Our target was the bacterial enzyme holo-[acyl-carrier-protein] synthase: MIIGTGIDLVDIPRFERTLERTPRLLQRLFAPSERTLRLASLAARYAAKEALIKALGGSDGVHWTEIEIASEPSGRPVFVLSGSTAAVVAERGITSLHLSMSHDAGLATAFVVAEGAPL

We began with this 90-residue minibinder: DLEEQKNILEDLKKAFEESGEDPEVVKKVEEILKLVEEGFEKHKDKIFELFKEIAKKVKNKSNKKLLKLAFLAVNDDDSPPKVSFYFLFN

Computed backbone of the complex, before any changes:
């Protein structure tokens, strides 16, 4: 059963300039392991984190740094959740998260489907 | 850091001016700048209300996204805004 969906779109050049001028956002939005990625890759990951929050239908108990994106051997992106964010996802009855990401024309986008059984 | 808070608020003001947002919205960003310079903790409730007022009036999605980032940078919090407030930025 689909519990929720989320989509987000990020202007890559604007996001890059924002992070360059406001470096504290890097630490607030991204886990330490993510902070060395290229800024365009960070824009796509931010889009993915926003799409996840929209798919959850709310932000309470969520922390940005507890949402990480890893790659499967195929290159397919997957969420790796920790802490209270993982707990919130589980409490909502979510058993599977699906993530798709793309970038073109200076935009990064992400789409998330949350599956499970509502509690 | 005050310098970073000012940077993103100045970027927000410039983006609003360039996109032709309502001058009242631009004035509210200027008020946030002044309050942050005086002390974020002293004024955080007023700053929060100003962000909320701006979010209700801004319709351009690119500007809403920058507004959300400005809120995150100005606030001393590593989590998304609460659900009742979060969706105003979308």

The site had a hydrophobic center, formed by the target's Phe15, Leu25, Leu29, Tyr46, Ile53 and Trp64. Around it lay the basic Arg14, Arg21, Arg24 and Arg28, the acidic Asp8 and Glu50, and a loop running from Gly57 to His63. The binder laid its fourth helix across the center, its first along Arg21 to Arg24, and its fifth beside the loop.

Every structure and outcome here was computed, and none was measured in an experiment. Each mutant was made from, and compared with, the best design so far, which I'll call the parent.

The first mutant combined A15P, K65I and Y86V. The binder's Ala15 had grazed target Arg14, Lys65 had formed a salt bridge with target Asp8, and Tyr86 had rested on target Glu50 and Ile53, hydrogen-bonding to the glutamate. Together the mutations were predicted to impair binding severely. Ile65 now touched target Asp11, and Val86 target Lys54. The lost polar bonds may have mattered, as may a proline within the first helix.

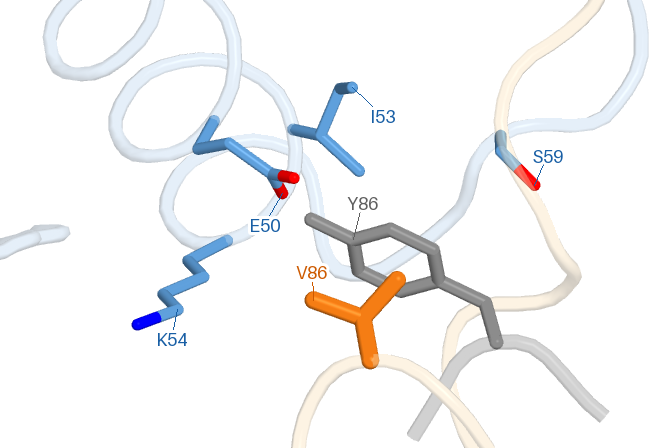
Y86V near target Glu50, Ile53 and Lys54, with the old side chain in gray, the new one in orange and target residues in blue. Dashes in these pictures mark polar contacts in a single prediction; the text counts only contacts that most of the models share.

Next came L72W, P80I and V83H. On the target, Leu72 had touched Trp64, Pro80 had met Ile53, Ser59, Val62 and Trp64, and Val83 had lain against Gly58 and Asp60. The set was predicted to be tolerated, without gain, so the parent stayed. Trp72 added target Leu29 and Tyr46, while Ile80 and His83 made new hydrogen bonds to the target loop's backbone. Extra contacts, you'll notice, did not guarantee a better design.

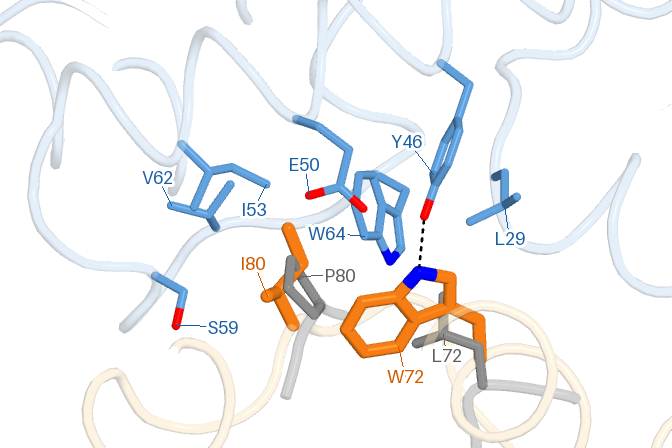
P80I and L72W among target Leu29, Tyr46, Ile53, Val62 and Trp64.

P80F, on its own, replaced that same proline beside target Ile53, Ser59, Val62 and Trp64. It was predicted to improve binding, and this mutant became the parent. Yet Phe80 made no consistent contact with the target. Elsewhere, binder Glu4 gained a salt bridge to target Arg24 and binder Lys65 reached target Tyr46, but other contacts disappeared, leaving the improvement unexplained.

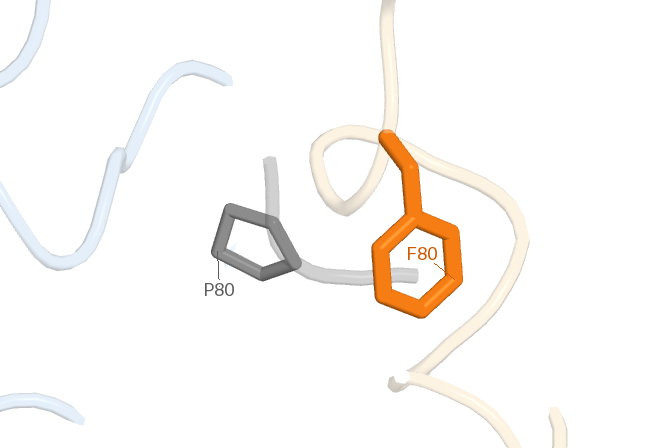
P80F, with the old binder laid onto the new pose and no target residue near enough to draw.

Then we had Q5D, V74M and N75F. The binder's Gln5 had brushed target Arg24, Val74 had lacked a regular partner, and the backbone of Asn75 had hydrogen-bonded to target Arg28. These mutations were predicted to stabilize the complex, and all were carried forward. Asp5 formed a salt bridge with Arg24, Met74 skimmed both arginines, and Phe75 kept the backbone bond. An acid facing this basic rim was a plausible help, though it was not tested alone.

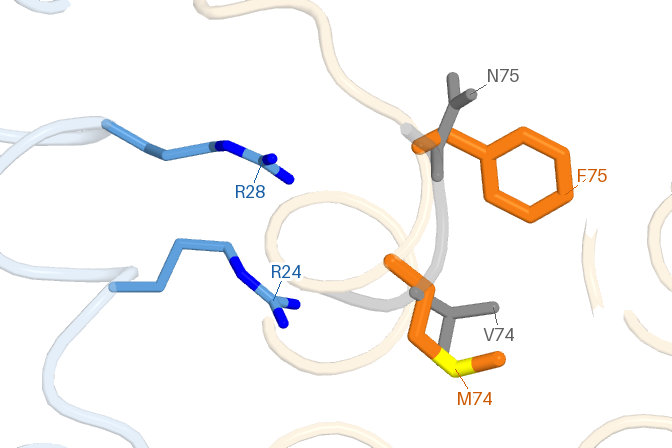
N75F and V74M beside target Arg24 and Arg28.

L72R and D76L replaced a leucine that had leaned on target Trp64 and an aspartate that had paired with target Arg28. The combination was predicted to diminish binding and was dropped. Arg72 still touched Trp64, and Leu76 lay against Arg28 without the salt bridge. Either losing that bridge or bringing a charge into the hydrophobic center could have been responsible.

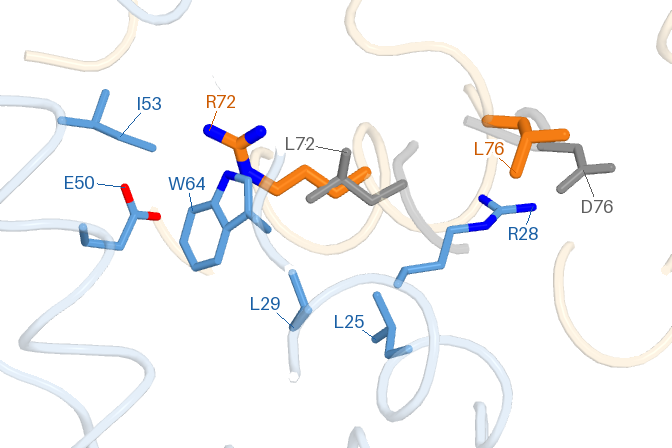
L72R and D76L with target Arg28, Leu29 and Trp64.

Another mutant carried N63W, M74Q and F80K. The binder's Asn63 and Met74 had only grazed target arginines, whereas Phe80, in this parent, had settled against target Ile53, Val62 and Trp64. The mutations were predicted to be highly damaging. The binder could no longer be placed reliably, so there were no new contacts to read. A lysine on that nonpolar patch was one possible cause.

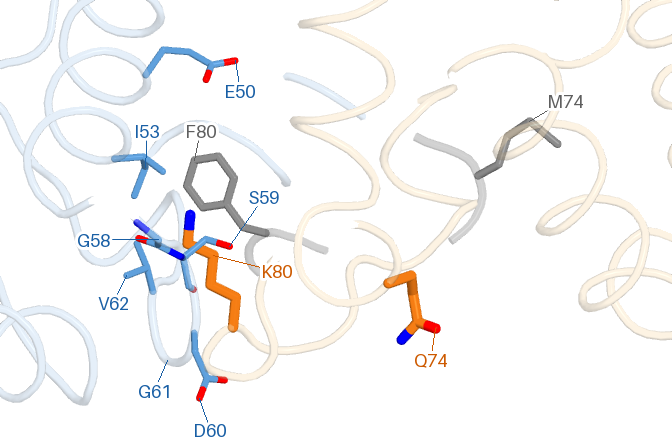
F80K and M74Q laid onto the parent's pose, near target Ile53, Ser59 and Val62.

Now consider D11P, K65T and A73K. The binder's Asp11 and Lys65 had formed salt bridges with target Arg21 and Asp8, respectively, and Ala73 had sat against target Leu25. This trio was predicted to destabilize the complex greatly. Pro11 touched Arg21 with no charge to offer, Thr65 hardly reached the target, and Lys73 lay on the nonpolar Leu25. Other contacts at the binder's N-terminal end also vanished, perhaps because proline disturbed the first helix.

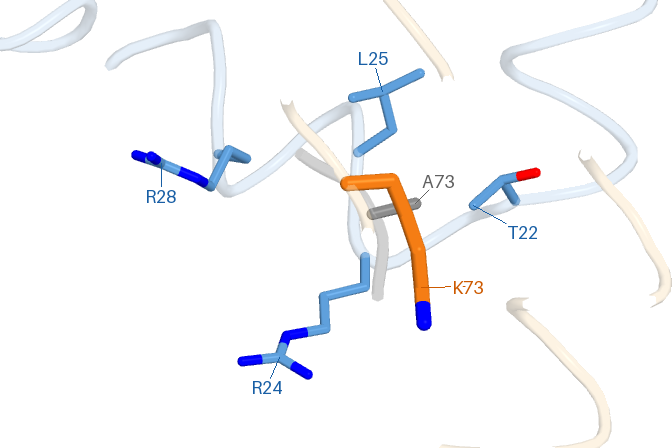
A73K beside target Thr22, Arg24 and Leu25.

L69A, A73F and D77A followed. On the target, Leu69 had covered Phe15, Leu25 and Tyr46, Ala73 had met Leu25, and Asp77 had just reached Arg28. The mutations were predicted to diminish binding sharply. Phe73 spread over target Thr22, Arg24 and Leu25, but Ala69 made only glancing contact and Ala77 nothing lasting. I suspect the gap left in the hydrophobic center, though the other mutations may have contributed.

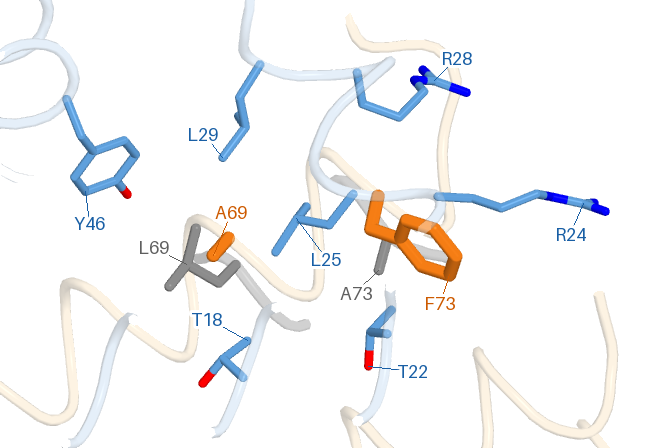
A73F and L69A facing target Thr22, Arg24, Leu25 and Tyr46.

D1N and N7E took us to the binder's N-terminus. Asp1 had bonded through its backbone to target Arg24, and Asn7 had hydrogen-bonded to both the backbone and side chain of target Arg21. The pair was predicted to impair binding. Asn1 preserved its bond, while Glu7 traded the hydrogen bonds for a salt bridge to Arg21. That may have been a poor exchange, since a charged glutamate cannot donate a hydrogen bond to a backbone carbonyl.

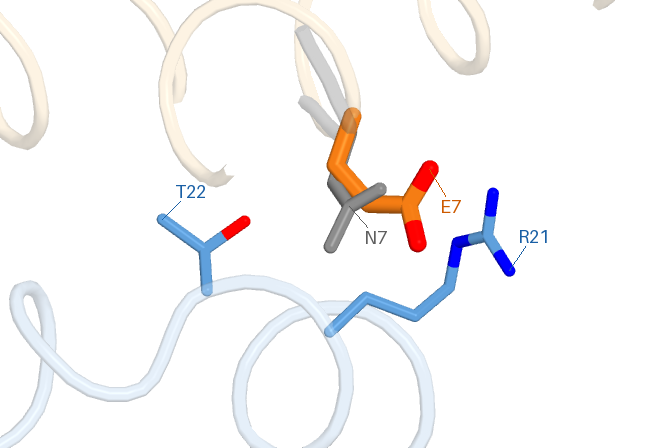
N7E next to target Arg21 and Thr22.

I8H, K65M and L69K came together. The binder's Ile8 had touched target Thr22, Lys65 had paired with target Asp8, and Leu69 had nestled among target Phe15, Leu25 and Tyr46. They were predicted to be severely damaging, and no trustworthy arrangement of the complex emerged. Burying a lysine among those side chains would probably be costly, and methionine could not have replaced the salt bridge.

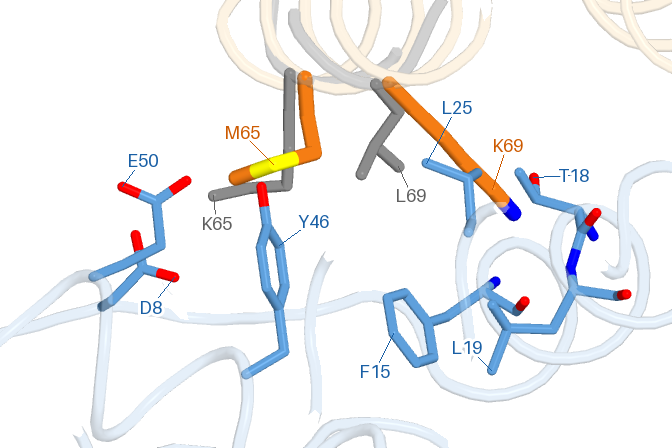
L69K and K65M laid onto the parent's pose, with target Asp8, Phe15, Leu25 and Tyr46.

What about E4Q and F75M? The binder's Glu4 had lain along target Thr22, Pro23 and Arg24, bonding to the arginine's backbone, while Phe75 had used its own backbone to bond to target Arg28. The mutations were predicted to leave binding essentially unchanged, and the parent stood. Gln4 and Met75 reproduced those contacts, suggesting that neither the charge nor the ring was essential.

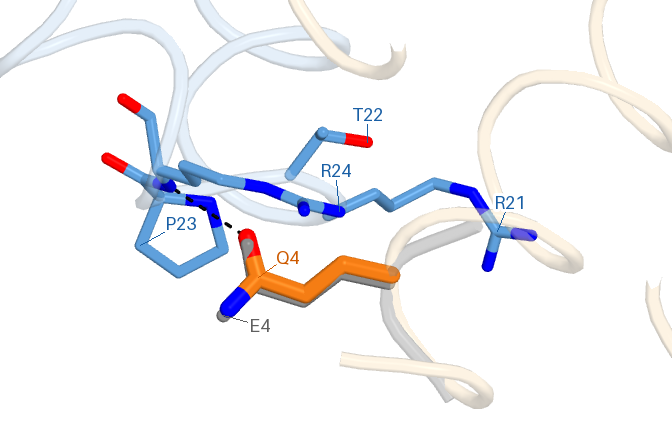
E4Q alongside target Thr22, Pro23 and Arg24.

N7E then appeared alone, again replacing the asparagine that had hydrogen-bonded to target Arg21. It was predicted to destabilize the complex. Glu7 formed its salt bridge but lost the bond to the arginine's backbone, and farther away binder Leu72 lost its bond to target Arg28. This mutation could thus account for the earlier result with D1N. Apparently the shorter amide suited this spot better than a complementary charge did.

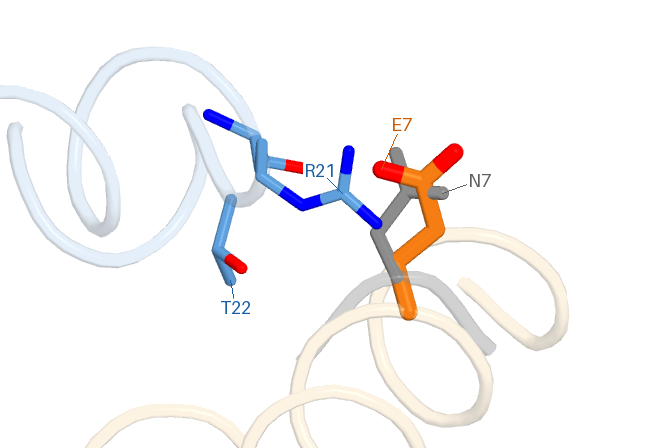
N7E with target Arg21 and Thr22.

In the mutant with A73L, P81S and F85P, binder Ala73 had touched target Leu25 and bonded through its backbone to target Arg24, whereas Pro81 and Phe85 had no persistent target contact. The set was predicted to boost binding and gave us a new parent. Leu73 kept the bond and lay across target Thr22, Arg24 and Leu25. Ser81 only brushed the target loop, Pro85 stayed clear, and binder Asp77 gained a salt bridge to target Arg28. The leucine's broader packing may have helped, but so may a reshaping of the fifth helix.

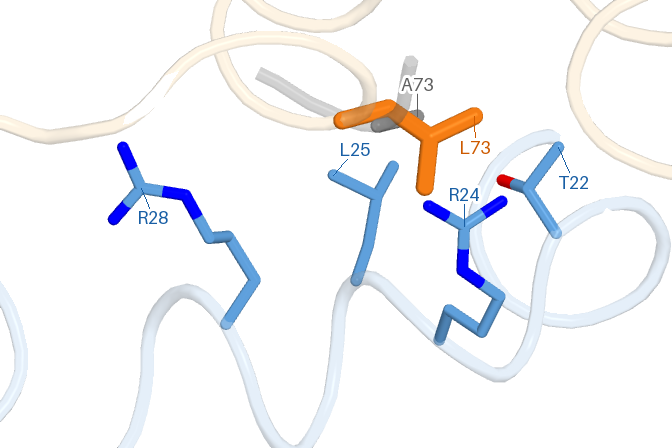
A73L among target Thr22, Arg24, Leu25 and Arg28.

K68M and L69I changed neighbors on the fourth helix. Lys68 had formed a salt bridge with target Glu50, and Leu69, in this parent, had rested only on target Tyr46. The double mutation was predicted to be advantageous, and it too was kept. Met68 touched target Glu50 and Trp64, Ile69 engaged target Phe15, Leu25 and Tyr46, and binder Leu72 reached target Leu29. Fuller coverage of the hydrophobic center seems to have outweighed the lost bridge.

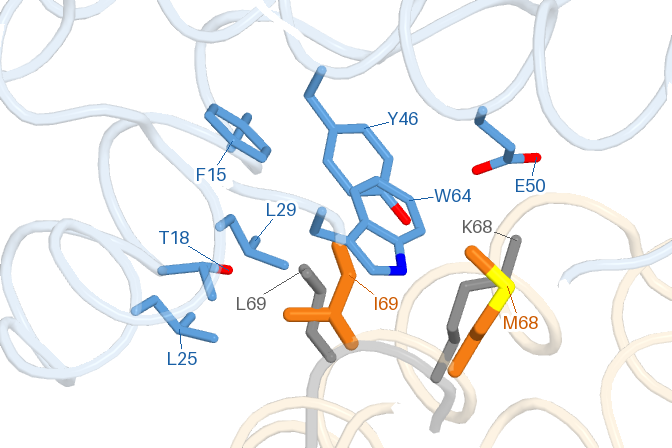
L69I and K68M with target Phe15, Leu25, Tyr46, Glu50 and Trp64.

Next were E4S and K65Q. Glu4 had lain along target Thr22 to Arg24, and Lys65 had by now bridged target Asp8 and Glu50. The pair was predicted to be tolerated, but it did not displace the parent. Ser4 made only faint contact, while Gln65 hydrogen-bonded to both acids and to the backbone of target Leu9. A neutral hydrogen-bond donor could apparently stand in for the lysine.

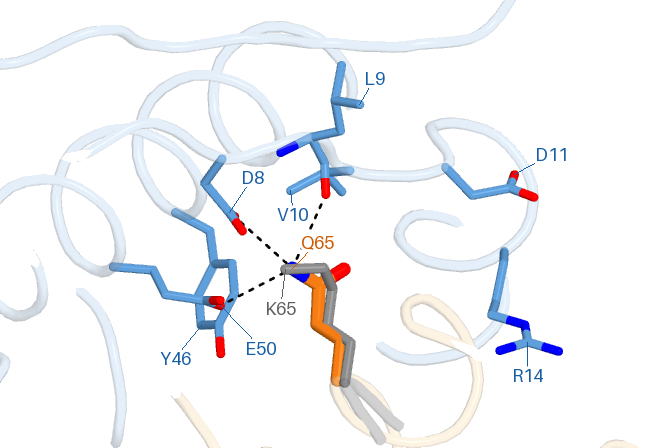
K65Q near target Asp8, Leu9, Tyr46 and Glu50.

I47V and L72A both shortened side chains. The binder's Ile47, in the third helix, had made no sustained target contact, while Leu72 had touched target Leu29 and Trp64. The trimming was predicted to diminish binding. Val47 stayed off the interface, Ala72 retained only the backbone bond to target Arg28, and binder Met68 lost touch with Trp64. Thinner packing around that tryptophan was the likeliest reason.

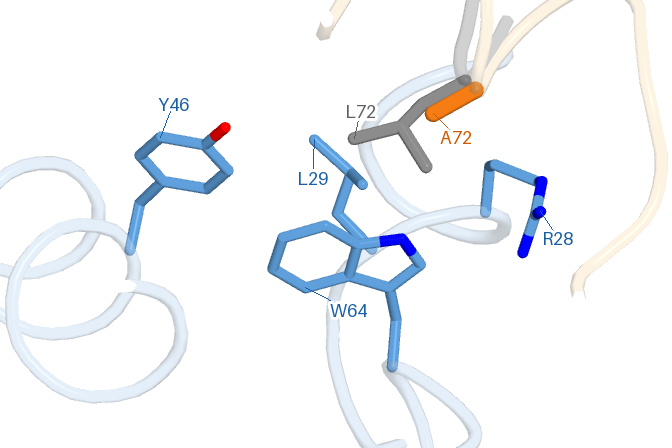
L72A opposite target Arg28, Leu29 and Trp64.

L72D changed only that leucine against target Leu29 and Trp64. By itself, it was predicted to destabilize the complex severely. Asp72 hydrogen-bonded to Trp64, but the binder shifted, parting its Met68 from target Glu50 and its Ile69 from target Phe15. The new bond probably could not repay the cost of stripping water from a carboxylate in such nonpolar surroundings.

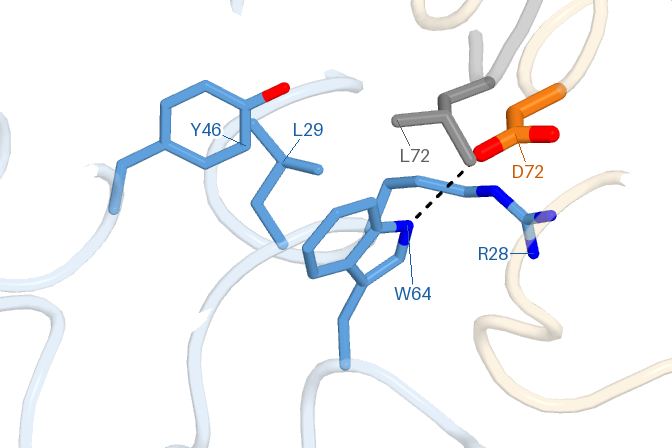
L72D with target Arg28, Leu29, Tyr46 and Trp64.

D5E, D11W and F75D lay along the basic rim. The binder's Asp5 and Asp11 had paired with target Arg24 and Arg21, respectively, and the Phe75 backbone had bonded to target Arg28. These mutations were predicted to impair binding greatly. Glu5 kept its bridge, Trp11 stretched over target Arg14, Arg17, Thr18 and Arg21 without one, and Asp75 scarcely met Arg28. The added bulk seemingly did not make up for the lost polar bonds.

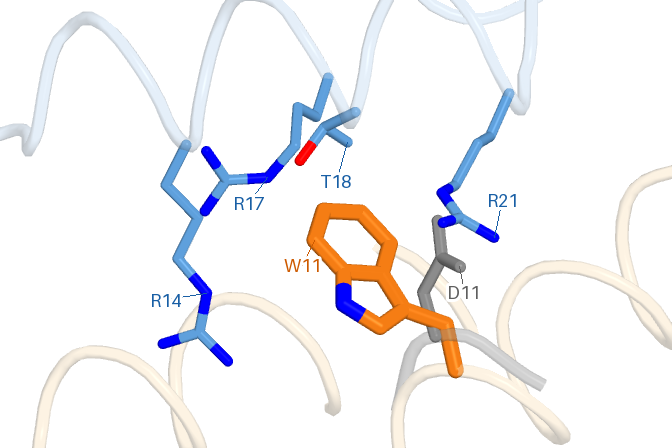
D11W beside target Arg14, Arg17, Thr18 and Arg21.

Then came E4Q, S62W and F89Y. On the target, Glu4 had touched Thr22 to Arg24, the Ser62 backbone had bonded to Arg14, and Phe89 had met Lys54 and Gly57. The mutations were predicted to make little difference and were not kept. Gln4 preserved its contacts, Trp62 leaned on Arg14 in place of the bond, and Tyr89 added a hydrogen bond to the Lys54 backbone. These peripheral positions appeared to allow some latitude.

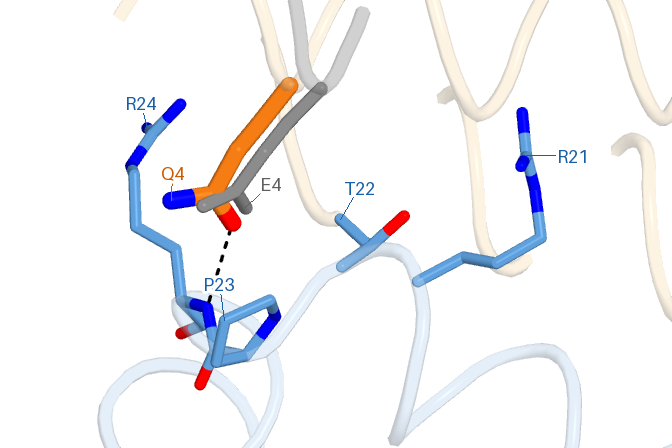
E4Q next to target Thr22, Pro23 and Arg24.

The best design was therefore the one carrying Q5D, K68M, L69I, A73L, V74M, N75F, P80F, P81S and F85P, which together were predicted to improve binding greatly over the start. Here is its sequence: DLEEDKNILEDLKKAFEESGEDPEVVKKVEEILKLVEEGFEKHKDKIFELFKEIAKKVKNKSNKKLLMIAFLLMFDDDSFSKVSPYFLFN

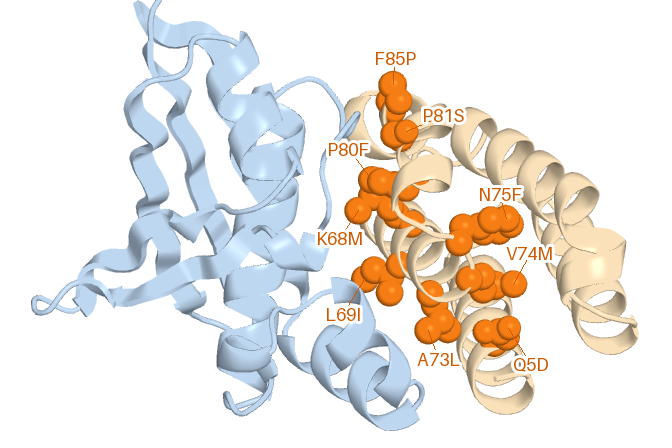
The final complex, with the target in pale blue, the binder in pale orange and side chains that differ from the start as orange spheres.

So what did this target want? The predictions favored a nonpolar face on the binder's fourth helix. Its Met68 and Leu72 met target Trp64, its Ile69 covered target Phe15, Leu25 and Tyr46, and its Leu73 extended to target Thr22 and Arg24. The fifth helix continued that surface, with Phe80 on target Trp64, and Leu88 and Phe89 around target Lys54.

Around the center, they favored well-placed polar groups on the binder: acids at 5, 11 and 77 facing target Arg24, Arg21 and Arg28, an asparagine at 7 for the Arg21 backbone, and a long hydrogen-bond donor at 65, lysine or glutamine, for target Asp8 and Glu50. Positions 4, 62 and 89 seemed more forgiving.

The clearest things to avoid, each predicted to be damaging alone, were aspartate at 72 and glutamate at 7. With less certainty, because the mutations came in groups, the predictions also disfavored alanine at 69 or 72, positive charges at 69, 72, 73 or 80, and proline in the first helix.